Substitutions in a minibinder against an erythromycin esterase family protein

The binder covered a largely hydrophobic stretch of β-sheet, with its flanking helices and loops, on an erythromycin esterase family protein from Bacteroidota. All structures and outcomes here were computed, and none was tested experimentally.

Target sequence: MFENAKWIVENKSKNGKAFIWAHNEHINNKGFGNYSNRNIYNFGRHMKEYFKNDYYSVGFDFGTGTQAGYFSNTNEKPSWKKVELNKPFAKTYAETLIDTKDEIYFIDIYKALNGSSSNFFKKKTEQIVAGGGGFNPKNNHLYQKKFSEMYDGLIFVKNITLPTNNLISK

Starting binder, 77 residues: LNPRILAVYFDSPELDRYAGDGDIPIGDYEEEVTEDYVELRARFEVGATFEAVIRLPRELFETPVYVTPPEVSARLL

Computed backbone of the complex, before any changes:
Amino acid sequence: MFENAKWIVENKSKNGKAFIWAHNEHINNKGFGNYSNRNIYNFGRHMKEYFKNDYYSVGFDFGTGTQAGYFSNTNEKPSWKKVELNKPFAKTYAETLIDTKDEIYFIDIYKALNGSSSNFFKKKTEQIVAGGGGFNPKNNHLYQKKFSEMYDGLIFVKNITLPTNNLISK
Amino acid sequence: LNPRILAVYFDSPELDRYAGDGDIPIGDYEEEVTEDYVELRARFEVGATFEAVIRLPRELFETPVYVTPPEVSARLL
């Protein structure tokens, strides 16, 4: 994945610019899963180490709402199910980030580290893993993160909605 | 905000349908700056050709924490 993206950026880019769409676990600057997992490189960490400040990752997080969850760690057939979250989990970044009037907003974390909010982003705090496996509240999907080292920017959505037509099982 | 390589996630059922497993959608993007917005247009292929358009408010580049919500969309070409 990294080698192909590196080749595309260095050899195919017309304007020297590239756009990448992938989940937080793939694009963040540090790695998969818990922040303390050393030497487990994701795509984004390879990109950030090679391209440095030319690579800007934008994380996604949310407060409440509905999401599809993939249930695969049971004796039952794997399936997609509707999952609702009525409040952010305690001791998460989202518990603080939800306290705003805006339904959707962007934070430039890189710039925020020079301001009064820096300690909030530098603290190791939990986040819901919002990826291809979705989210299952019965199985703890909270992973320790450190936003100051993982994302250059963040899109926060106060309440996510799952359109009815998007609950189609694959 | 004008990175050489912009990596982002947003919810797109159409991109989820066509991206599949194992491939990361990547393509060129161009920037167009207007009075009120910075528009980022990306074209990439993941089983089909897509154009993604991200509109960021100009104030994003002046405000470190808090800005008008971005507009994002993707469509099949």

The binder's first strand ran between two target strands, hydrogen bonding to A18 and I20 on one side and Y56 and V58 on the other. Its second strand paired with target F19 and W21. Each variant was compared with the parent sequence, meaning the best design up to that point.

1. F61D replaced a second-helix phenylalanine whose backbone hydrogen bonded to target K111. The variant was predicted to bind about as well as the parent sequence, which was retained. The aspartate only grazed K111, suggesting that neither the ring nor that bond contributed much.

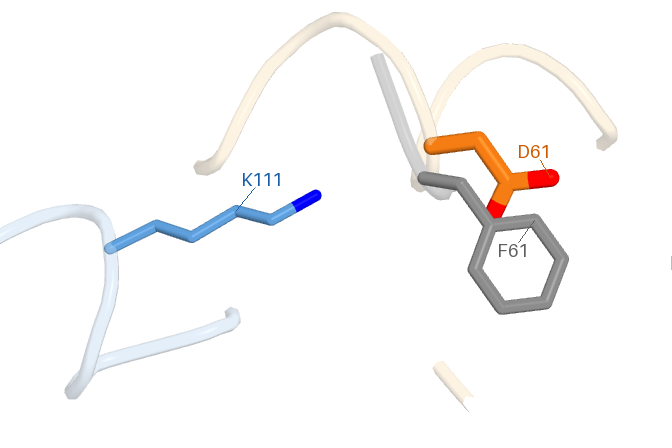
F61D beside target K111, with the old side chain gray, the new one orange and target residues blue. Dashes in these pictures mark polar contacts in a single prediction; a bond that most other predictions lack is treated as absent in the text.

2. Y29D changed a third-strand tyrosine lying against target K17, A18 and F19, while L60Y changed a second-helix leucine against target F106. The variant was expected to bind less tightly than the parent sequence and was dropped. It could not be placed reliably on the target. Charge near F19 or crowding near F106 may have been responsible.

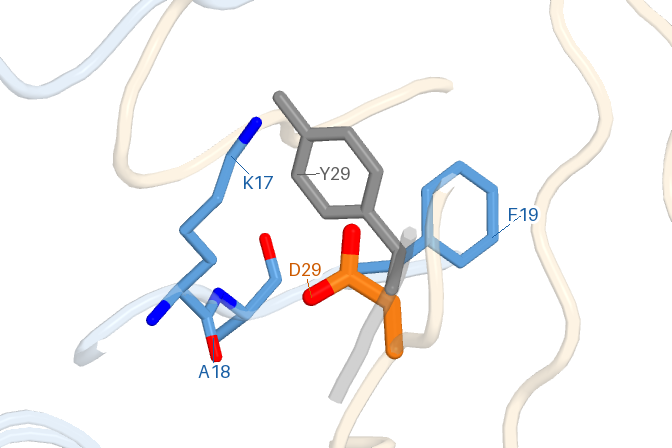
Y29D with target K17, A18 and F19.

3. E30A removed a third-strand glutamate that brushed target N15, and A52K replaced a fifth-strand alanine touching target F19. The model indicated a weaker interface, so the parent sequence stood. No dependable binding arrangement emerged, possibly because a long, charged lysine suited the nonpolar surroundings of F19 poorly.

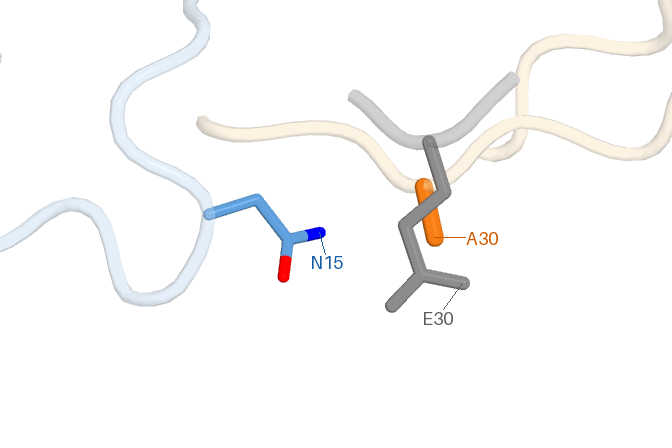
E30A with target N15.

4. D16E in the first helix and P25L in the second strand changed two residues resting against target W21, with the proline also pairing with its backbone. Owing to these substitutions, the predicted complex strengthened, and both were carried forward. The W21 contacts persisted, and binder E16 added a hydrogen bond to target H23. Glutamate's longer reach or leucine's better fit to strand geometry could explain the gain.

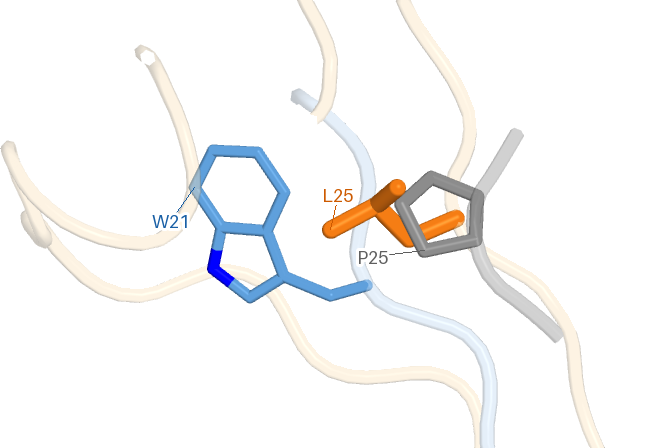
P25L with target W21.

5. D11H replaced a loop aspartate next to target F60. It seemed to leave predicted affinity intact and was not adopted. The histidine hydrogen bonded to the backbone of target T161, and other contacts appeared, while binder L40 lost touch with target F19. These changes apparently brought no net benefit.

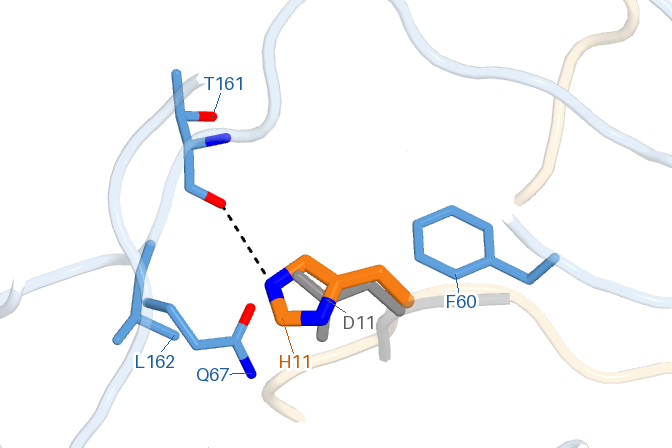
D11H with target F60, Q67, T161 and L162.

6. V8A shortened a first-strand valine touching target F19 and V58, and Y29L replaced the tyrosine over target K17, A18 and F19. Our calculations indicated that the pair was neutral toward complex formation, so the parent sequence stayed. Both positions kept their partners, and binder L29 added a backbone hydrogen bond to K17. Smaller nonpolar residues appeared tolerable here, at least together.

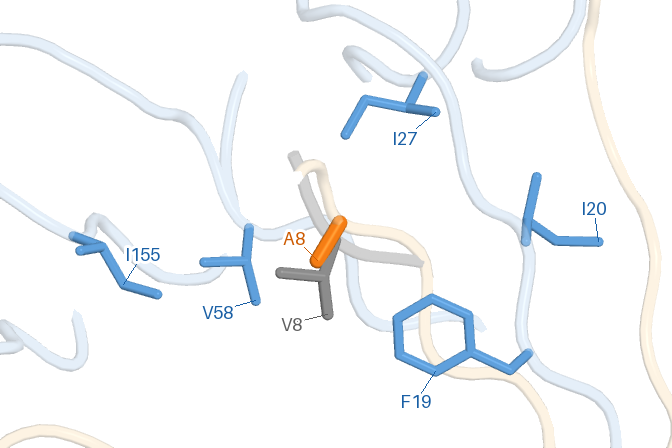
V8A with target F19, I20, I27, V58 and I155.

7. L6W enlarged a first-strand leucine that touched target F19 and paired with the backbone of target A18 and I20. The variant was predicted to bind more avidly and became the parent sequence. Tryptophan preserved those contacts and also reached target Y56 and V58. Its broad ring probably helped by spanning both neighboring target strands.

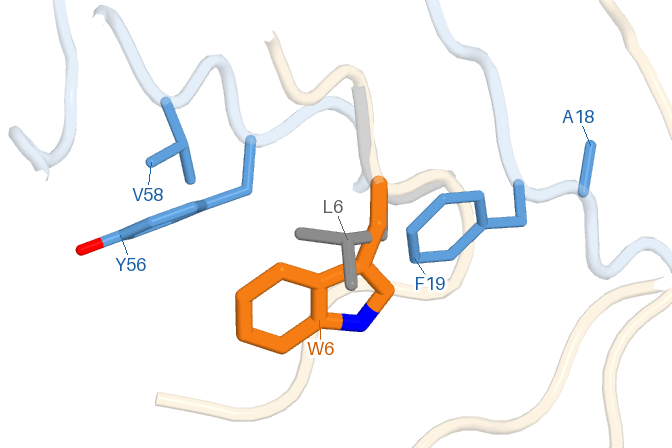
L6W with target A18, F19, Y56 and V58.

8. V8R replaced the valine against target F19 and V58, while R17N changed a first-helix arginine in marginal contact with target N165 and L167. The variant was expected to bind far less tightly than the parent sequence and was discarded. Its position on the target was uncertain. A bulky, charged arginine in a hydrophobic site was the likelier cause, though it was not tested alone.

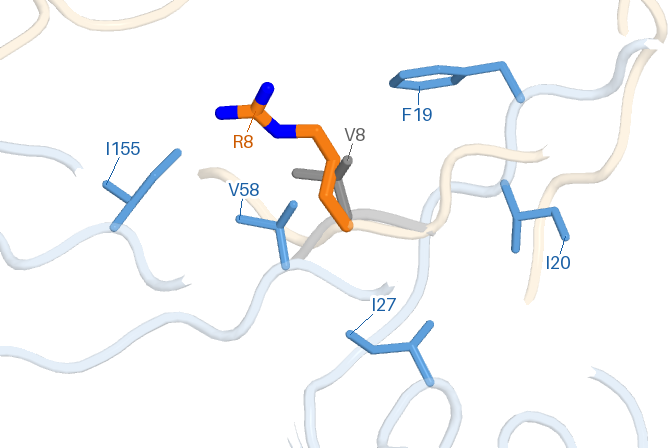
V8R with target F19, I20, I27, V58 and I155.

9. W6L reverted the tryptophan spanning target F19, Y56 and V58, and Y66V replaced a loop tyrosine that skimmed target T100 and D102. In the model the pair weakened the interface, and neither was kept. Binder V66 met target A112, but binder L6 fell short of Y56 and V58, consistent with a benefit from the larger ring.

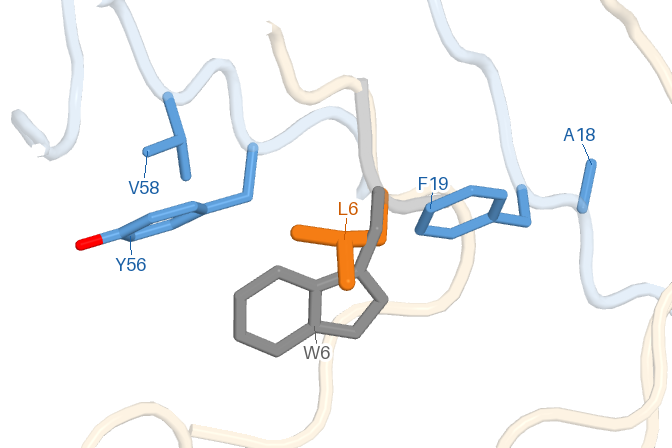
W6L with target A18, F19, Y56 and V58.

10. I24V trimmed a loop isoleucine against target M1, A22 and F43, and A52R replaced an alanine by then only just touching target F19. With these substitutions the predicted complex weakened, leaving the parent sequence in place. Valine kept the same partners, arginine found no stable one, and binder Y9 lost contact with target A130 and G131. Either looser packing or a poorly accommodated arginine could have contributed.

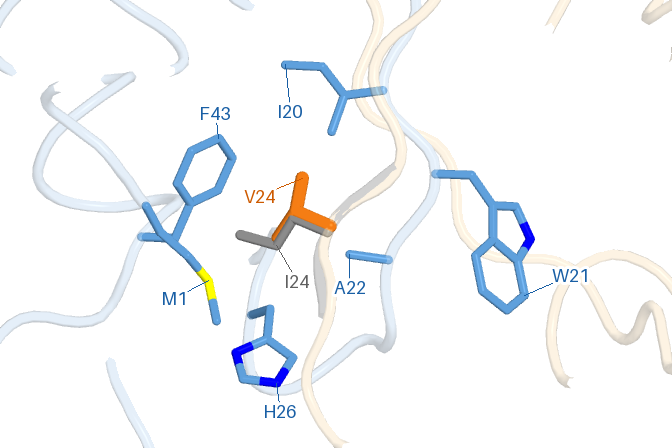
I24V with target M1, A22, H26 and F43.

11. P3R changed a loop proline against target D54 and Y56, and W6I replaced the tryptophan over target F19, Y56 and V58. The pair seemed to diminish predicted affinity and was set aside. Arginine retained only Y56. Isoleucine kept the backbone pairing and F19 but, like leucine, missed Y56 and V58, plausibly for lack of reach.

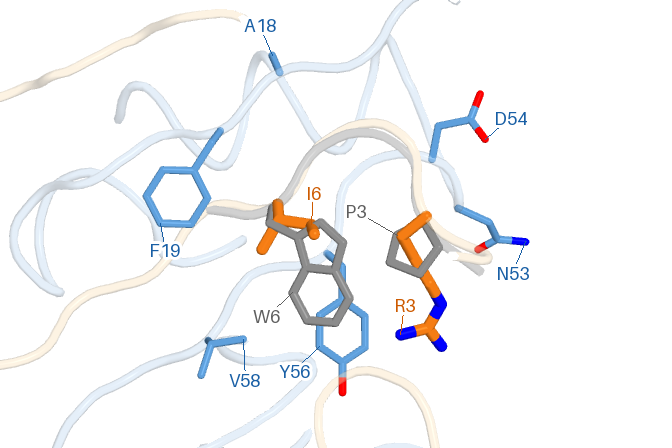
W6I and P3R with target F19, D54, Y56 and V58.

12. Y9I replaced a first-strand tyrosine surrounded by target W21 through N24, F60, A130 and G131, while A52V enlarged the alanine near target F19. Our calculations indicated that the pair strongly disfavored complex formation, and it was rejected. Valine met F19 and W21, but isoleucine lost W21, A22, A130, G131 and a backbone bond to target V58. The site may have needed an aromatic ring, although the valine's effect was not separated.

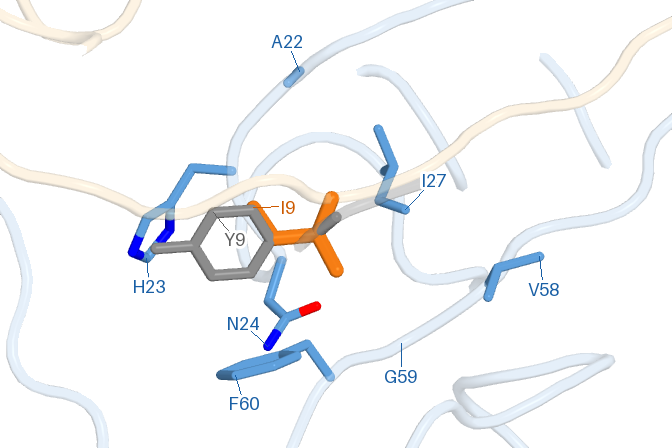
Y9I with target A22, H23, N24, V58, G59 and F60.

13. Y9F removed the hydroxyl from that tyrosine, which had hydrogen bonded to the backbone of target G131. The variant was predicted to bind more avidly and became the parent sequence. Phenylalanine kept target W21 through N24, V58 and F60 while giving up A130 and G131. The hydroxyl thus appeared dispensable, but the contacts did not explain the improvement.

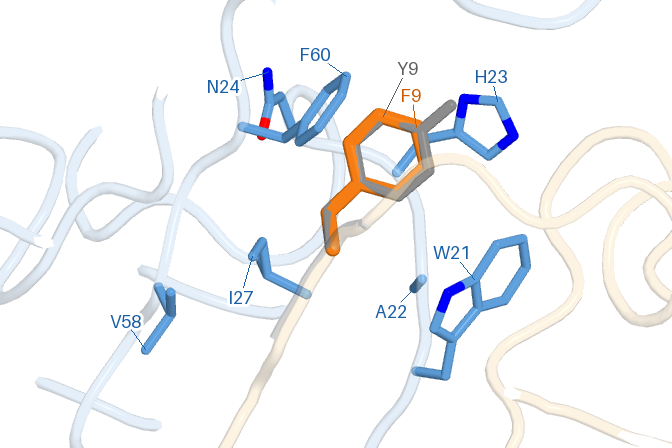
Y9F with target W21, A22, H23, N24, V58 and F60.

14. W6L removed the tryptophan against target Y56 and V58, and L60F replaced a leucine contacting target F106 and K111. The variant was expected to bind far less tightly than the parent sequence and was not retained. Binder F60 still touched target F106, and binder L6 touched target F19, but the binder shifted and lost backbone bonds to target D54 and V58. Added bulk at binder position 60 may have compounded the loss of tryptophan.

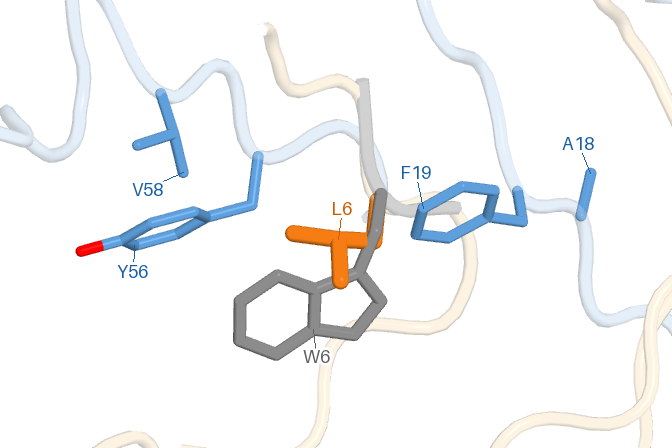
W6L with target A18, F19, Y56 and V58.

15. F9Y restored the hydroxyl to the ring among target W21 through N24 and F60, while L40F replaced a fourth-strand leucine against target F19. The model indicated a stronger interface, and both substitutions were kept. Tyrosine regained target A130 and G131, and binder F40 lay against F19. Only L40F distinguished this design from variant 7, which it surpassed, so the gain probably came from aromatic packing with F19.

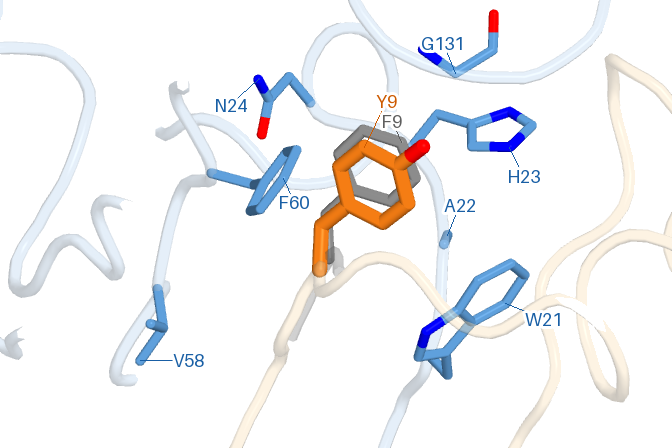
F9Y with target W21, A22, H23, N24, F60 and G131.

16. A42G removed a fourth-strand methyl group resting on target F19. Owing to this substitution, the predicted complex weakened, and the parent sequence was retained. Glycine scarcely reached F19, and the binder's backbone bonds to target D108 and K111 rearranged. A small cavity or a more flexible strand could account for the loss.

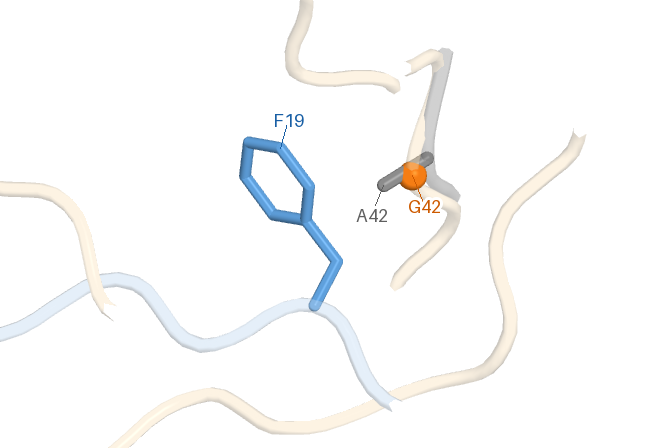
A42G with target F19.

The best design was variant 15, which carried L6W, D16E, P25L and L40F and was predicted to bind far better than the starting binder.

Final sequence: LNPRIWAVYFDSPELERYAGDGDILIGDYEEEVTEDYVEFRARFEVGATFEAVIRLPRELFETPVYVTPPEVSARLL

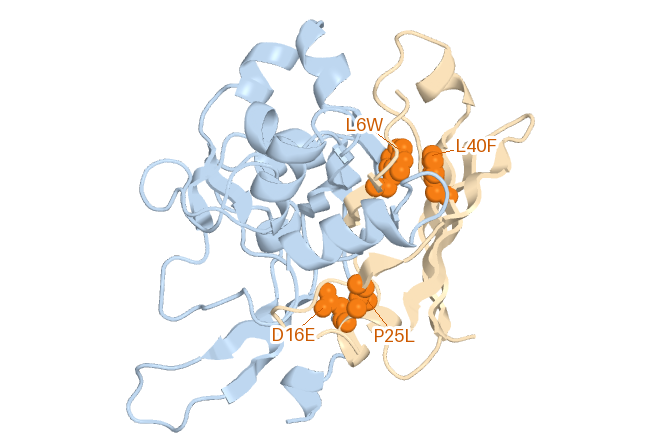
The final complex, with the target pale blue, the binder pale orange and side chains that differ from the start as orange spheres.

Overall, the predictions favored a binder strand paired with the target on both sides and supported by hydrophobic side chains. Binder position 6 did best with tryptophan, which reached target Y56 and V58. Position 9 appeared to need an aromatic ring, with phenylalanine ahead of tyrosine in the only direct comparison. Around target F19, the predictions favored phenylalanine at binder position 40 and alanine over glycine at 42, and tolerated smaller nonpolar residues at 8 and 29. Glutamate at 16 and leucine at 25 were favored as a pair beside target W21 and H23.

The predictions argued against aliphatic replacements at binder positions 6 and 9, charged residues at 8, 29 and 52, and aromatic residues at 60. Apart from the preference for tryptophan over leucine at 6, those cautions rested on paired substitutions and were correspondingly less certain.